The target was a multiubiquitin domain-containing protein from Flammeovirga.

Target sequence: MIKKFNNTFDNNNVCDIEDLFKKDRVVIYKPQTYYKFKVDGEKYLSDSVKITGSELFDIAEVNSSNFDIYQITKNGEEKITPEETIDFSKKGIERFIIKKKSFKLLVNASPKLWKNEEISFEEVVILAFGHCDNGNVNKAYTVTYANGPKENRNGSMVKGDKVIVKSKMRFNVTSTDKS

Starting minibinder sequence: QSEIEMLQRKVIRLMKQKQRLLEELEASGFFNAASLKKQIAKVSNEKSITEKQLFDAIDEEERQQEQNQ

Structure prediction before any mutation:
């Protein structure tokens, strides 16, 4: 079970995994011991030397569809899956950090970084041209996409549409000026 | 002129070519529709292949930059 640490917590059986990491010391499993760790600077206690990625996503209150959690080790940042089990006694871990997922897209051959699971028609047009002139009756936009996820593999978008993004998804945006 | 820039220009050229063919299809009578649809399919396929090459080139450049840091 993982719970938030607060400064009024009074238990002498606390193992600070960040402190041990910085001292290059091993975390040893002991019964009735709490294991203190950080996620984006927020402090938590586990009553087990083992935690799951799913527990981390739950306590951090972030959805794994929109966010990634990384463990910081001597090898740098390592992404954690929800299904993965993390054993503090077998791996030197300094802390955890949360990053919003990012998707590398092509929009009119330009690489764009998108940080949401969905993208709207208007947002694609803004990525393509830097603006969207929805109020200009002489301007029409055509938006198509390819290499999307199974929910929307390829197709077109009209005003008001949203689609689910996937890395390496491609968008085509053209505008027609009837004037 | 890098490989990425060359691939980007090719994707833009193919995009414009596809747009012109789509406009021709809309304006044409039914006599030319099959030929235009075939040309659109060829251009669309070449564009997709070129876009995949572009992503591969971008990924390789990012990998090289990470190795040099």

Nothing here was measured: every structure and every outcome is a computed prediction.

The variant carrying Lys52Glu and Phe55Trp behaved as an improved binder in the predictions and became the working design. On the binder's second helix, Phe55 had rested against target residues Lys104, Leu105, Leu106, Lys168 and Arg170. Tryptophan kept all but Arg170 and added a hydrogen bond to the Lys168 backbone, which its ring NH allows and a phenyl ring does not. The binder's Asp59 lost a salt bridge to target Lys104. Position 52 made no lasting contact either way, so tryptophan was the likelier contributor, though it was not tested alone.

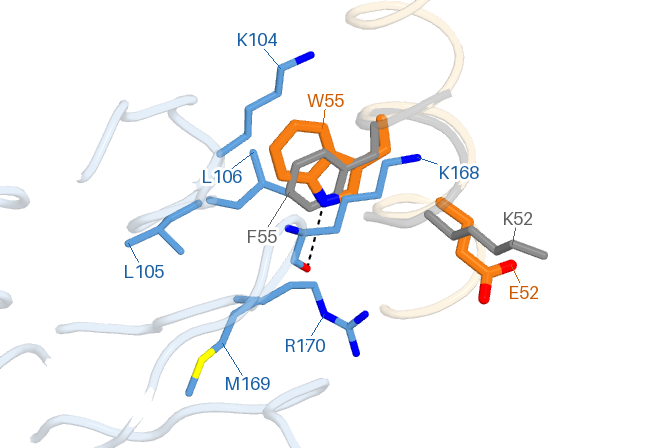
Phe55Trp and Lys52Glu, with old side chains in gray, new ones in orange, and target residues including Lys104, Leu106, Lys168 and Arg170 in blue. Only one of the repeated predictions is pictured each time, with dashes for its possible hydrogen bonds; only those that persist from model to model count as bonds in the text.

In silico, Ile12Leu, Lys47Ile and Glu51Gln together raised affinity, and all three were carried forward. Gln51 gave up a salt bridge to target Arg170 but stayed against it and Leu106, while its amide gained hydrogen bonds to the target's Asn108 backbone and Asn172. Lys47Ile removed a positive charge near Arg170, which now paired with the binder's Glu52 and touched its Trp55. Leu12 kept contact with target Ala109 but left Asn108. Better hydrogen bonding and less repulsion may both have helped.

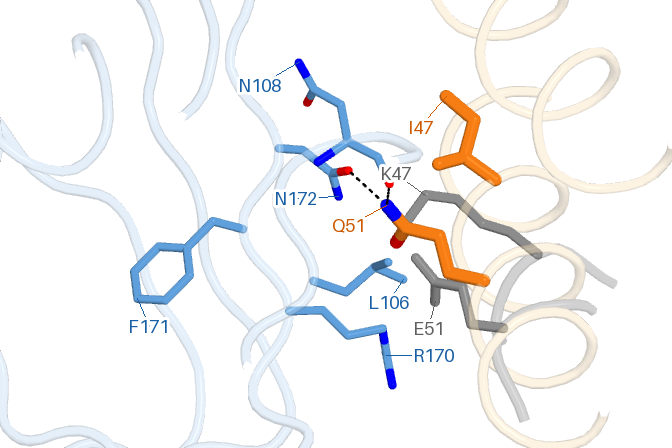
Glu51Gln and Lys47Ile beside target Leu106, Asn108, Arg170 and Asn172.

Gln19Tyr with Ser48Trp was predicted to reduce affinity sharply compared with the working design. Gln19 had hydrogen bonded to the target's Ser175 backbone, and Ser48 to its Arg170. The new rings simply leaned on target Thr174 and Arg170, respectively, and the binder's Gln51 lost its hydrogen bonds. The added bulk may have disturbed a close polar fit.

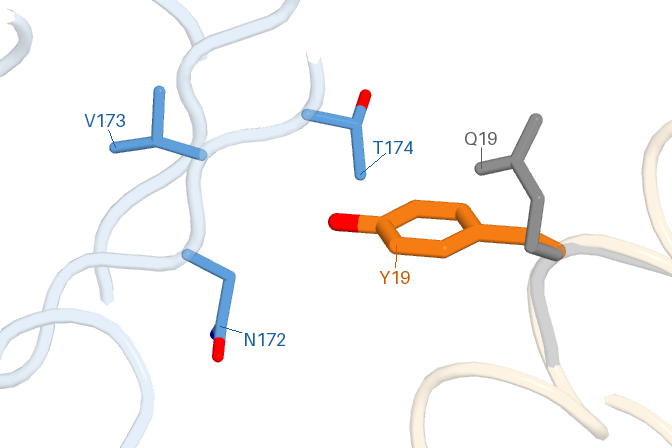
Gln19Tyr near target Asn172, Val173 and Thr174, with the old binder laid onto the new pose.

The modelled effect of Gln51Pro with Trp55Asp was strongly unfavorable. The binder could not be placed reliably, leaving no new contacts to interpret. Proline tends to break helices and lacks glutamine's side-chain amide, while aspartate offers little of tryptophan's broad surface, so either could have been responsible.

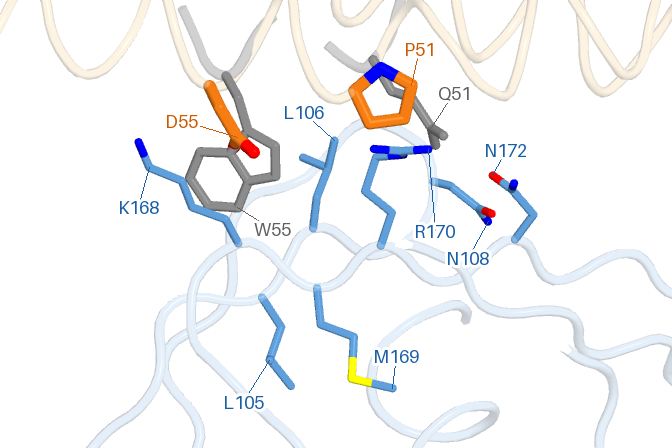
Trp55Asp and Gln51Pro laid onto the earlier pose, near target Leu106, Asn108, Lys168 and Arg170.

The binder with Gln19Tyr and Asp59Ser was a much weaker predicted hit than the working design. Tyr19 only grazed target Thr174 and Thr176 instead of bonding to the Ser175 backbone, and Ser59 lost aspartate's salt bridge to target Lys168. The binder's Gln51 also let go of target Asn172. Tyrosine at 19 had now appeared in two large setbacks, though never alone.

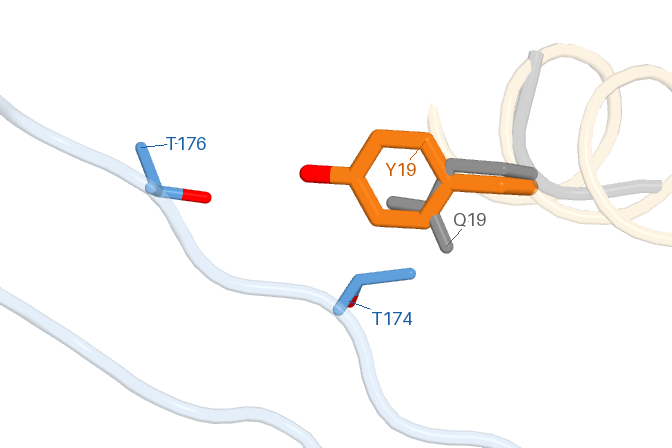
Gln19Tyr near target Thr174 and Thr176, with the old binder laid onto the new pose.

The Met15Asn and Gln51Phe variant behaved as a severely compromised binder in the model. Met15 had lain against target Asn108, whereas Asn15 merely brushed Asn172. Phe51 still covered target Leu106 and Arg170 but could not replace glutamine's hydrogen bonds. The binder shifted, separating its Leu12 from target Ala109 and breaking the bond between its Ser48 and Arg170.

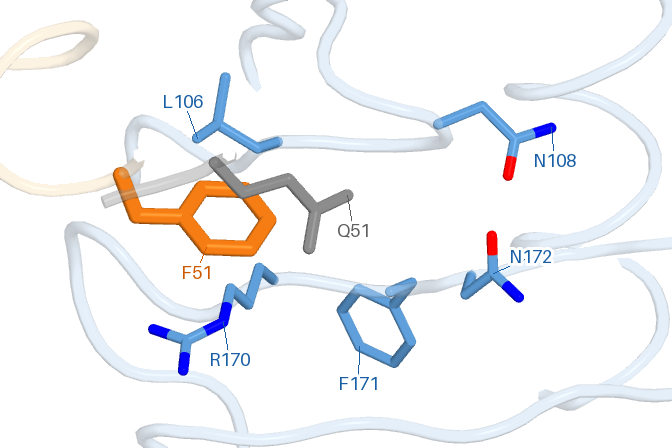
Gln51Phe among target Leu106, Asn108, Arg170 and Asn172.

In silico, Leu54Phe with Trp55Phe lowered affinity greatly, and no dependable arrangement emerged. Leu54 had sat against target Leu106 and Ala109, where a ring may have been too large. Phe55 could not offer the hydrogen bond to the target's Lys168 backbone, although the starting design had docked with that same phenylalanine.

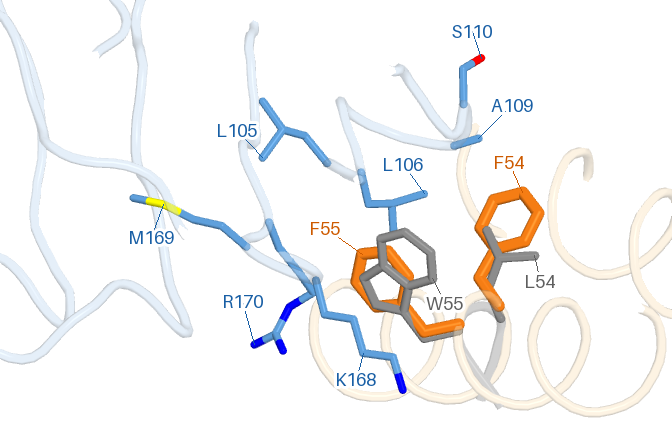
Trp55Phe and Leu54Phe laid onto the earlier pose, beside target Leu106, Ala109 and Lys168.

Compared with the working design, Gln8Val, Gln51Arg and Asp59Ser were predicted to cut affinity steeply. The binder's position became uncertain. All three original side chains had made polar contacts, including a hydrogen bond from Gln8 to the target's Ala109 backbone. Arginine at 51 would also have put a positive charge beside target Arg170, a plausible source of repulsion.

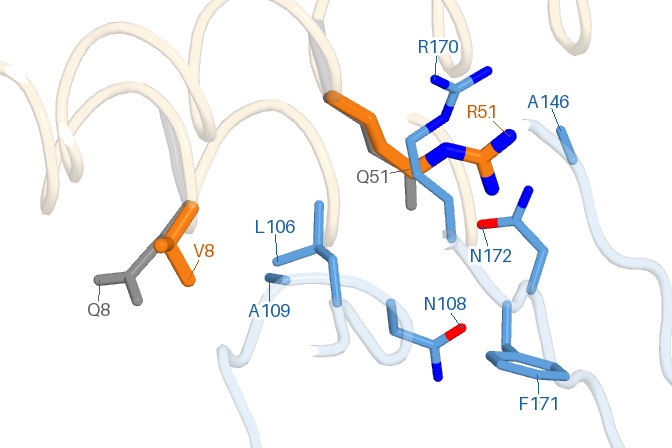
Gln51Arg and Gln8Val laid onto the earlier pose, near target Asn108, Ala109, Arg170 and Asn172.

Gln8Ser with Gln51Asn was computed to be highly unfavorable, again without a trustworthy docking. Both substitutions kept a polar side chain but shortened it. Because the glutamines had reached the target backbone at Ala109 and Asn108, length may have mattered as much as polarity.

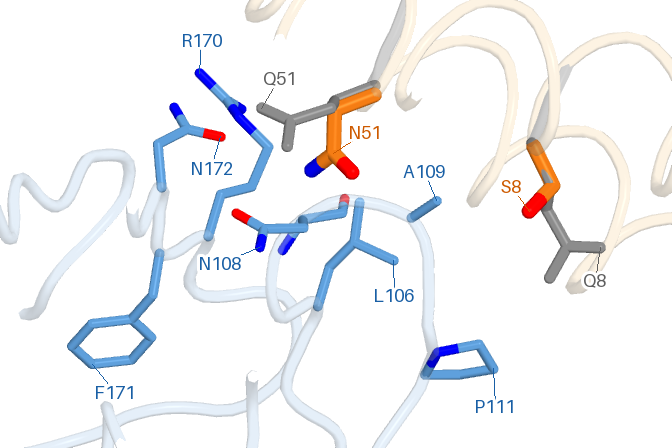
Gln51Asn and Gln8Ser laid onto the earlier pose, beside target Asn108, Ala109 and Asn172.

The binder with Gln8Lys and Glu23Phe came out as a far weaker hit in the prediction. Lys8 still touched target Ala109 but exchanged the backbone hydrogen bond there for one to Ser110. Glu23 had only skimmed target Thr176, and Phe23 found no regular partner. Losing the backbone bond may have hurt, but these modest changes did not fully explain so large a drop.

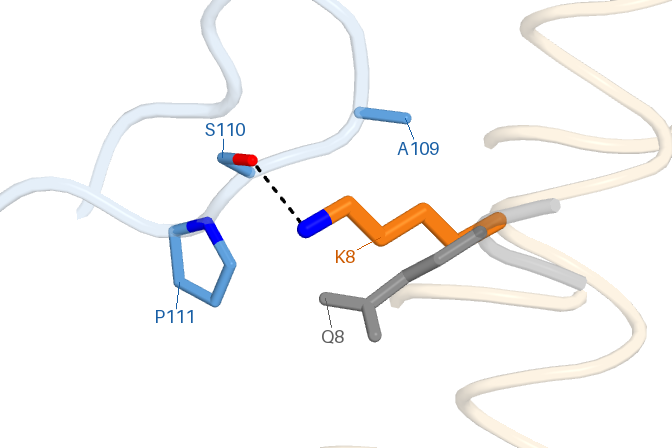
Gln8Lys beside target Ala109, Ser110 and Pro111.

The variant combining Val11Ala, Met15Leu and Gln51Leu behaved as a compromised binder when modelled. Ala11 hardly reached target Ala109, which valine had contacted, and Leu15 met target Asn172 instead of Asn108. Leu51 preserved the packing against target Leu106 and Arg170 without the hydrogen bonds. The binder moved, and its Glu52 and Trp55 both left Arg170, suggesting that nonpolar contact alone held this region less precisely.

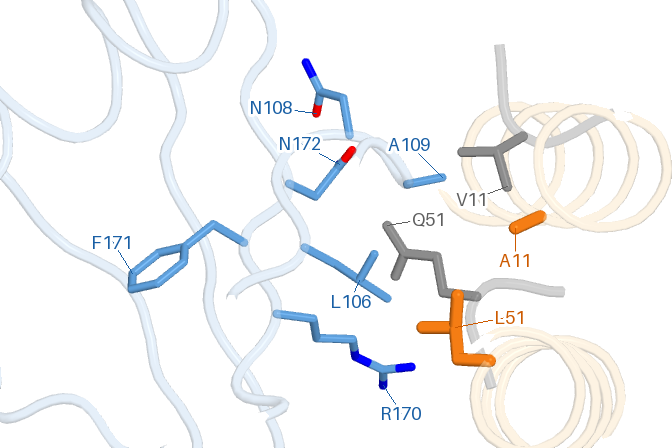
Gln51Leu and Val11Ala with target Leu106, Asn108, Ala109 and Arg170.

In silico, Glu52Trp with Leu54Val left affinity about the same, and the working design was retained. Trp52 replaced the salt bridge to target Arg170 with packing against Arg170 and Asn147, while the smaller Val54 only just reached target Leu106 and Ala109. Either both changes were mild or a gain offset a loss.

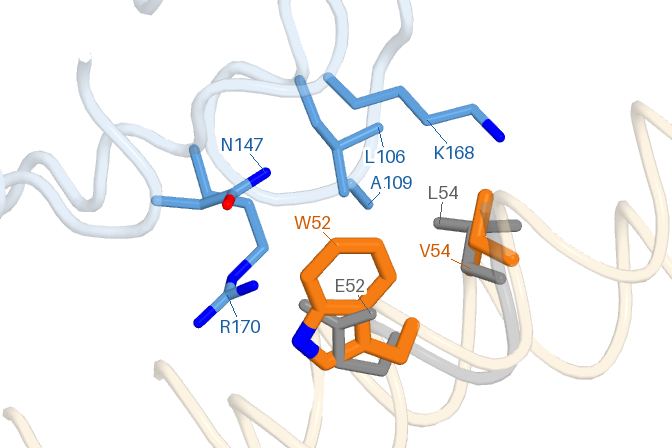
Glu52Trp and Leu54Val near target Leu106, Ala109, Asn147 and Arg170.

Leu12Gln with Ser48Gln was predicted to reduce affinity drastically relative to the working design, and the complex had no well-defined geometry. Leu12 had supplied a nonpolar contact with target Ala109, and Ser48 a hydrogen bond to target Arg170. Along with the earlier tryptophan variant, this hinted that position 48 suited a small residue, though neither variant isolated it.

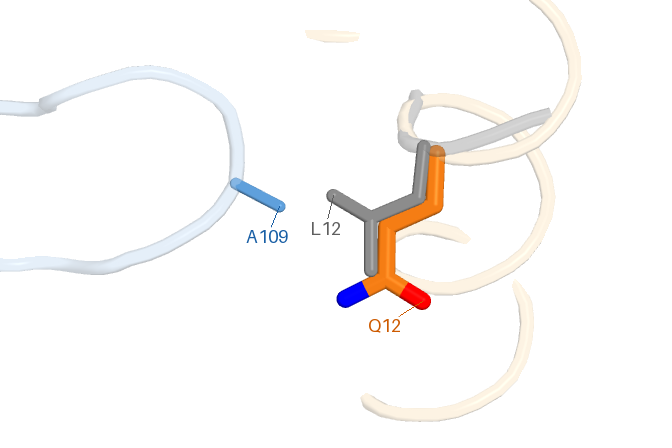
Leu12Gln laid onto the earlier pose, next to target Ala109.

The predicted effect of Gln8Leu with Trp55Phe was very unfavorable. No convincing binding mode was found. Each substitution removed a group that had hydrogen bonded to the target backbone, at Ala109 and Lys168 respectively, so anchors on both binder helices may have been loosened together.

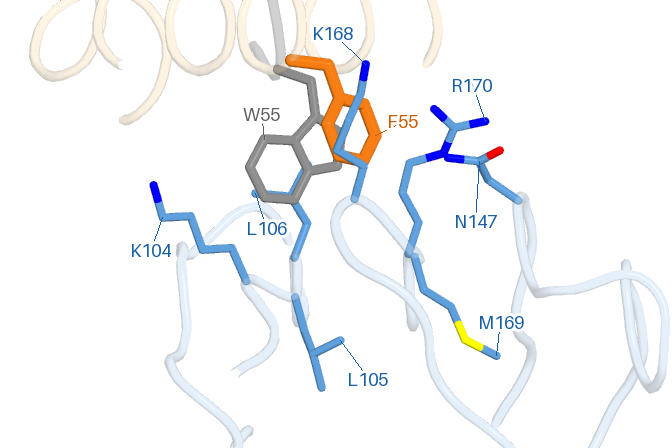
Trp55Phe among target Lys104, Leu105, Leu106, Lys168 and Arg170.

The binder with Val11Thr and Glu61Ala was a comparable predicted hit to the working design and was not adopted. Threonine, branched like valine and similar in size, kept the contact with target Ala109. Position 61 had no consistent target partner before or after. The binder's Glu52 lost its packing against target Arg170 at no evident cost.

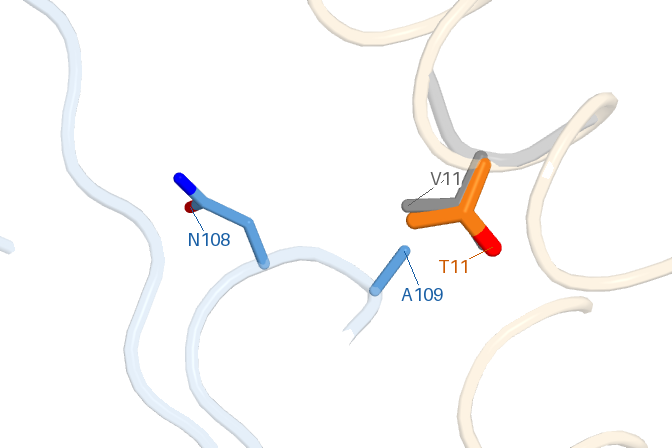
Val11Thr beside target Asn108 and Ala109.

The Val11Ile and Glu66Arg variant behaved as an improved binder in the calculations and became the working design. Ile11 sat against target Ala109 as valine had, and neither residue at position 66 engaged the target steadily. Isoleucine's extra carbon may have filled the space better, but the contacts did not explain the gain or assign it to either substitution.

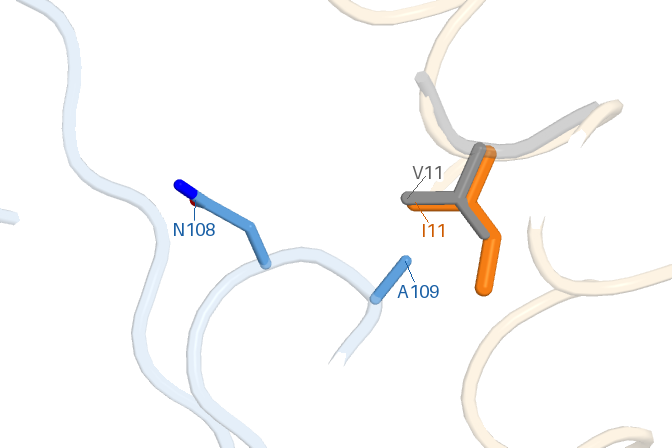
Val11Ile beside target Asn108 and Ala109.

In silico, Leu12Ala with Glu52Lys did not appreciably alter affinity, and neither was kept. Ala12 lost contact with target Ala109, and Lys52 only grazed target Arg170, with the salt bridge gone. The binder's Gln51 also lost hydrogen bonds it had been making to target Arg170 and Asn172. New contacts may have compensated: binder Lys18 hydrogen bonded to Asn172, while binder Gln19 and Glu23 settled against target Thr174 and Thr176.

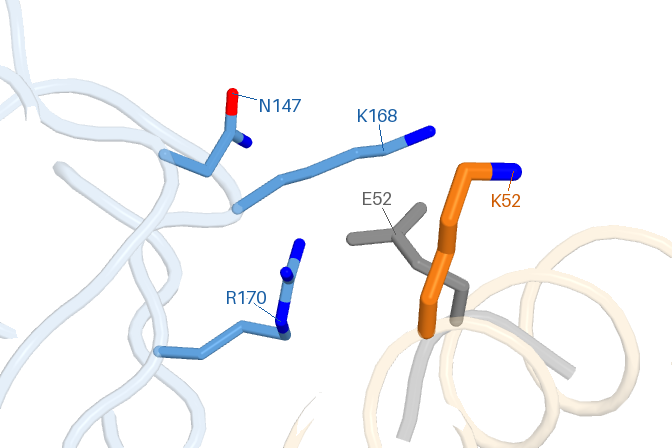
Glu52Lys near target Asn147, Lys168 and Arg170.

Met15Trp, Asp59Tyr and Glu62Tyr were predicted to weaken affinity severely compared with the working design. The binder had no reliable placement. Asp59 and Glu62 had formed salt bridges with target Lys168 and Lys104, which neutral tyrosines could not reproduce. A rigid tryptophan may also have crowded target Asn108, where flexible methionine had fitted.

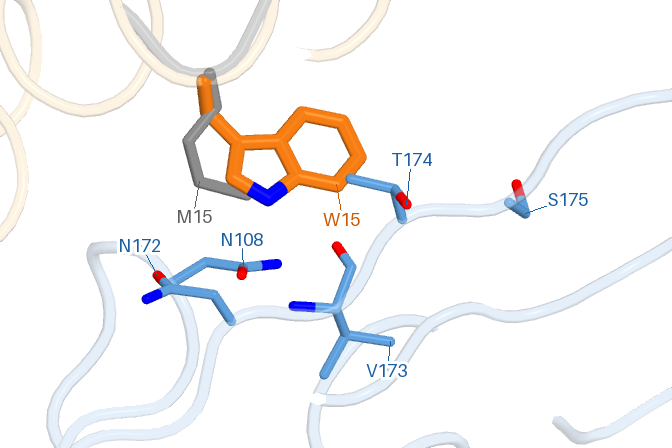
Met15Trp laid onto the earlier pose, near target Asn108, Asn172 and Thr174.

The best design overall carried Val11Ile, Ile12Leu, Lys47Ile, Glu51Gln, Lys52Glu, Phe55Trp and Glu66Arg. It was predicted to bind far better than the starting design, with a confidently modelled interface.

Final sequence: QSEIEMLQRKILRLMKQKQRLLEELEASGFFNAASLKKQIAKVSNEISITQEQLWDAIDEEERQQRQNQ

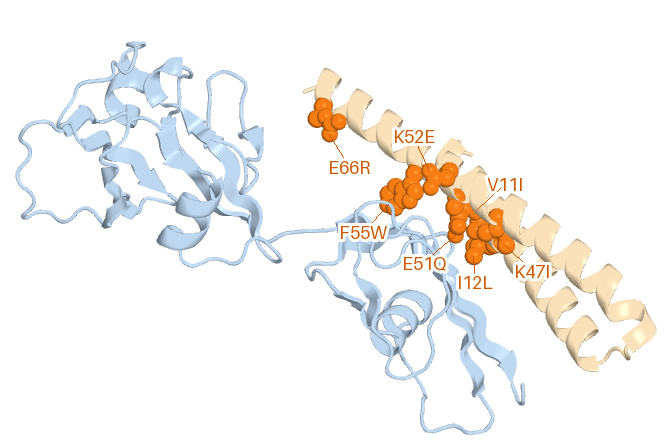
The final complex, with the target in pale blue, the binder in pale orange and side chains that differ from the start as orange spheres.

For this target, the predictions favored side chains that pack closely while also hydrogen bonding to its backbone. On the binder, that meant tryptophan at 55, spanning target Lys104 to Leu106 and bonding to Lys168; glutamine at 51, lying against target Leu106 and Arg170 and reaching Asn108; and glutamine at 8, bonding to target Ala109. Every variant that replaced one of these fared worse, although substitutions always came in groups, so individual roles remain inferences.

Around those anchors, the favored binder had medium-sized nonpolar residues at 11, 12, 15 and 54 facing target Leu106, Asn108 and Ala109, and isoleucine at 58 against target Pro111. It kept glutamine at 19 for the target's Ser175 backbone, acidic residues at 59 and 62 for target Lys168 and Lys104, and an uncharged residue at 47 and a small polar one at 48 near target Arg170. Binder position 52 was permissive, and smaller residues were tolerated at 12 and 54. The predictions argued against combinations that put aromatic bulk at binder positions 15, 19, 48 or 54, removed the acids facing the target's lysines, or gave up the hydrogen bonds to its backbone.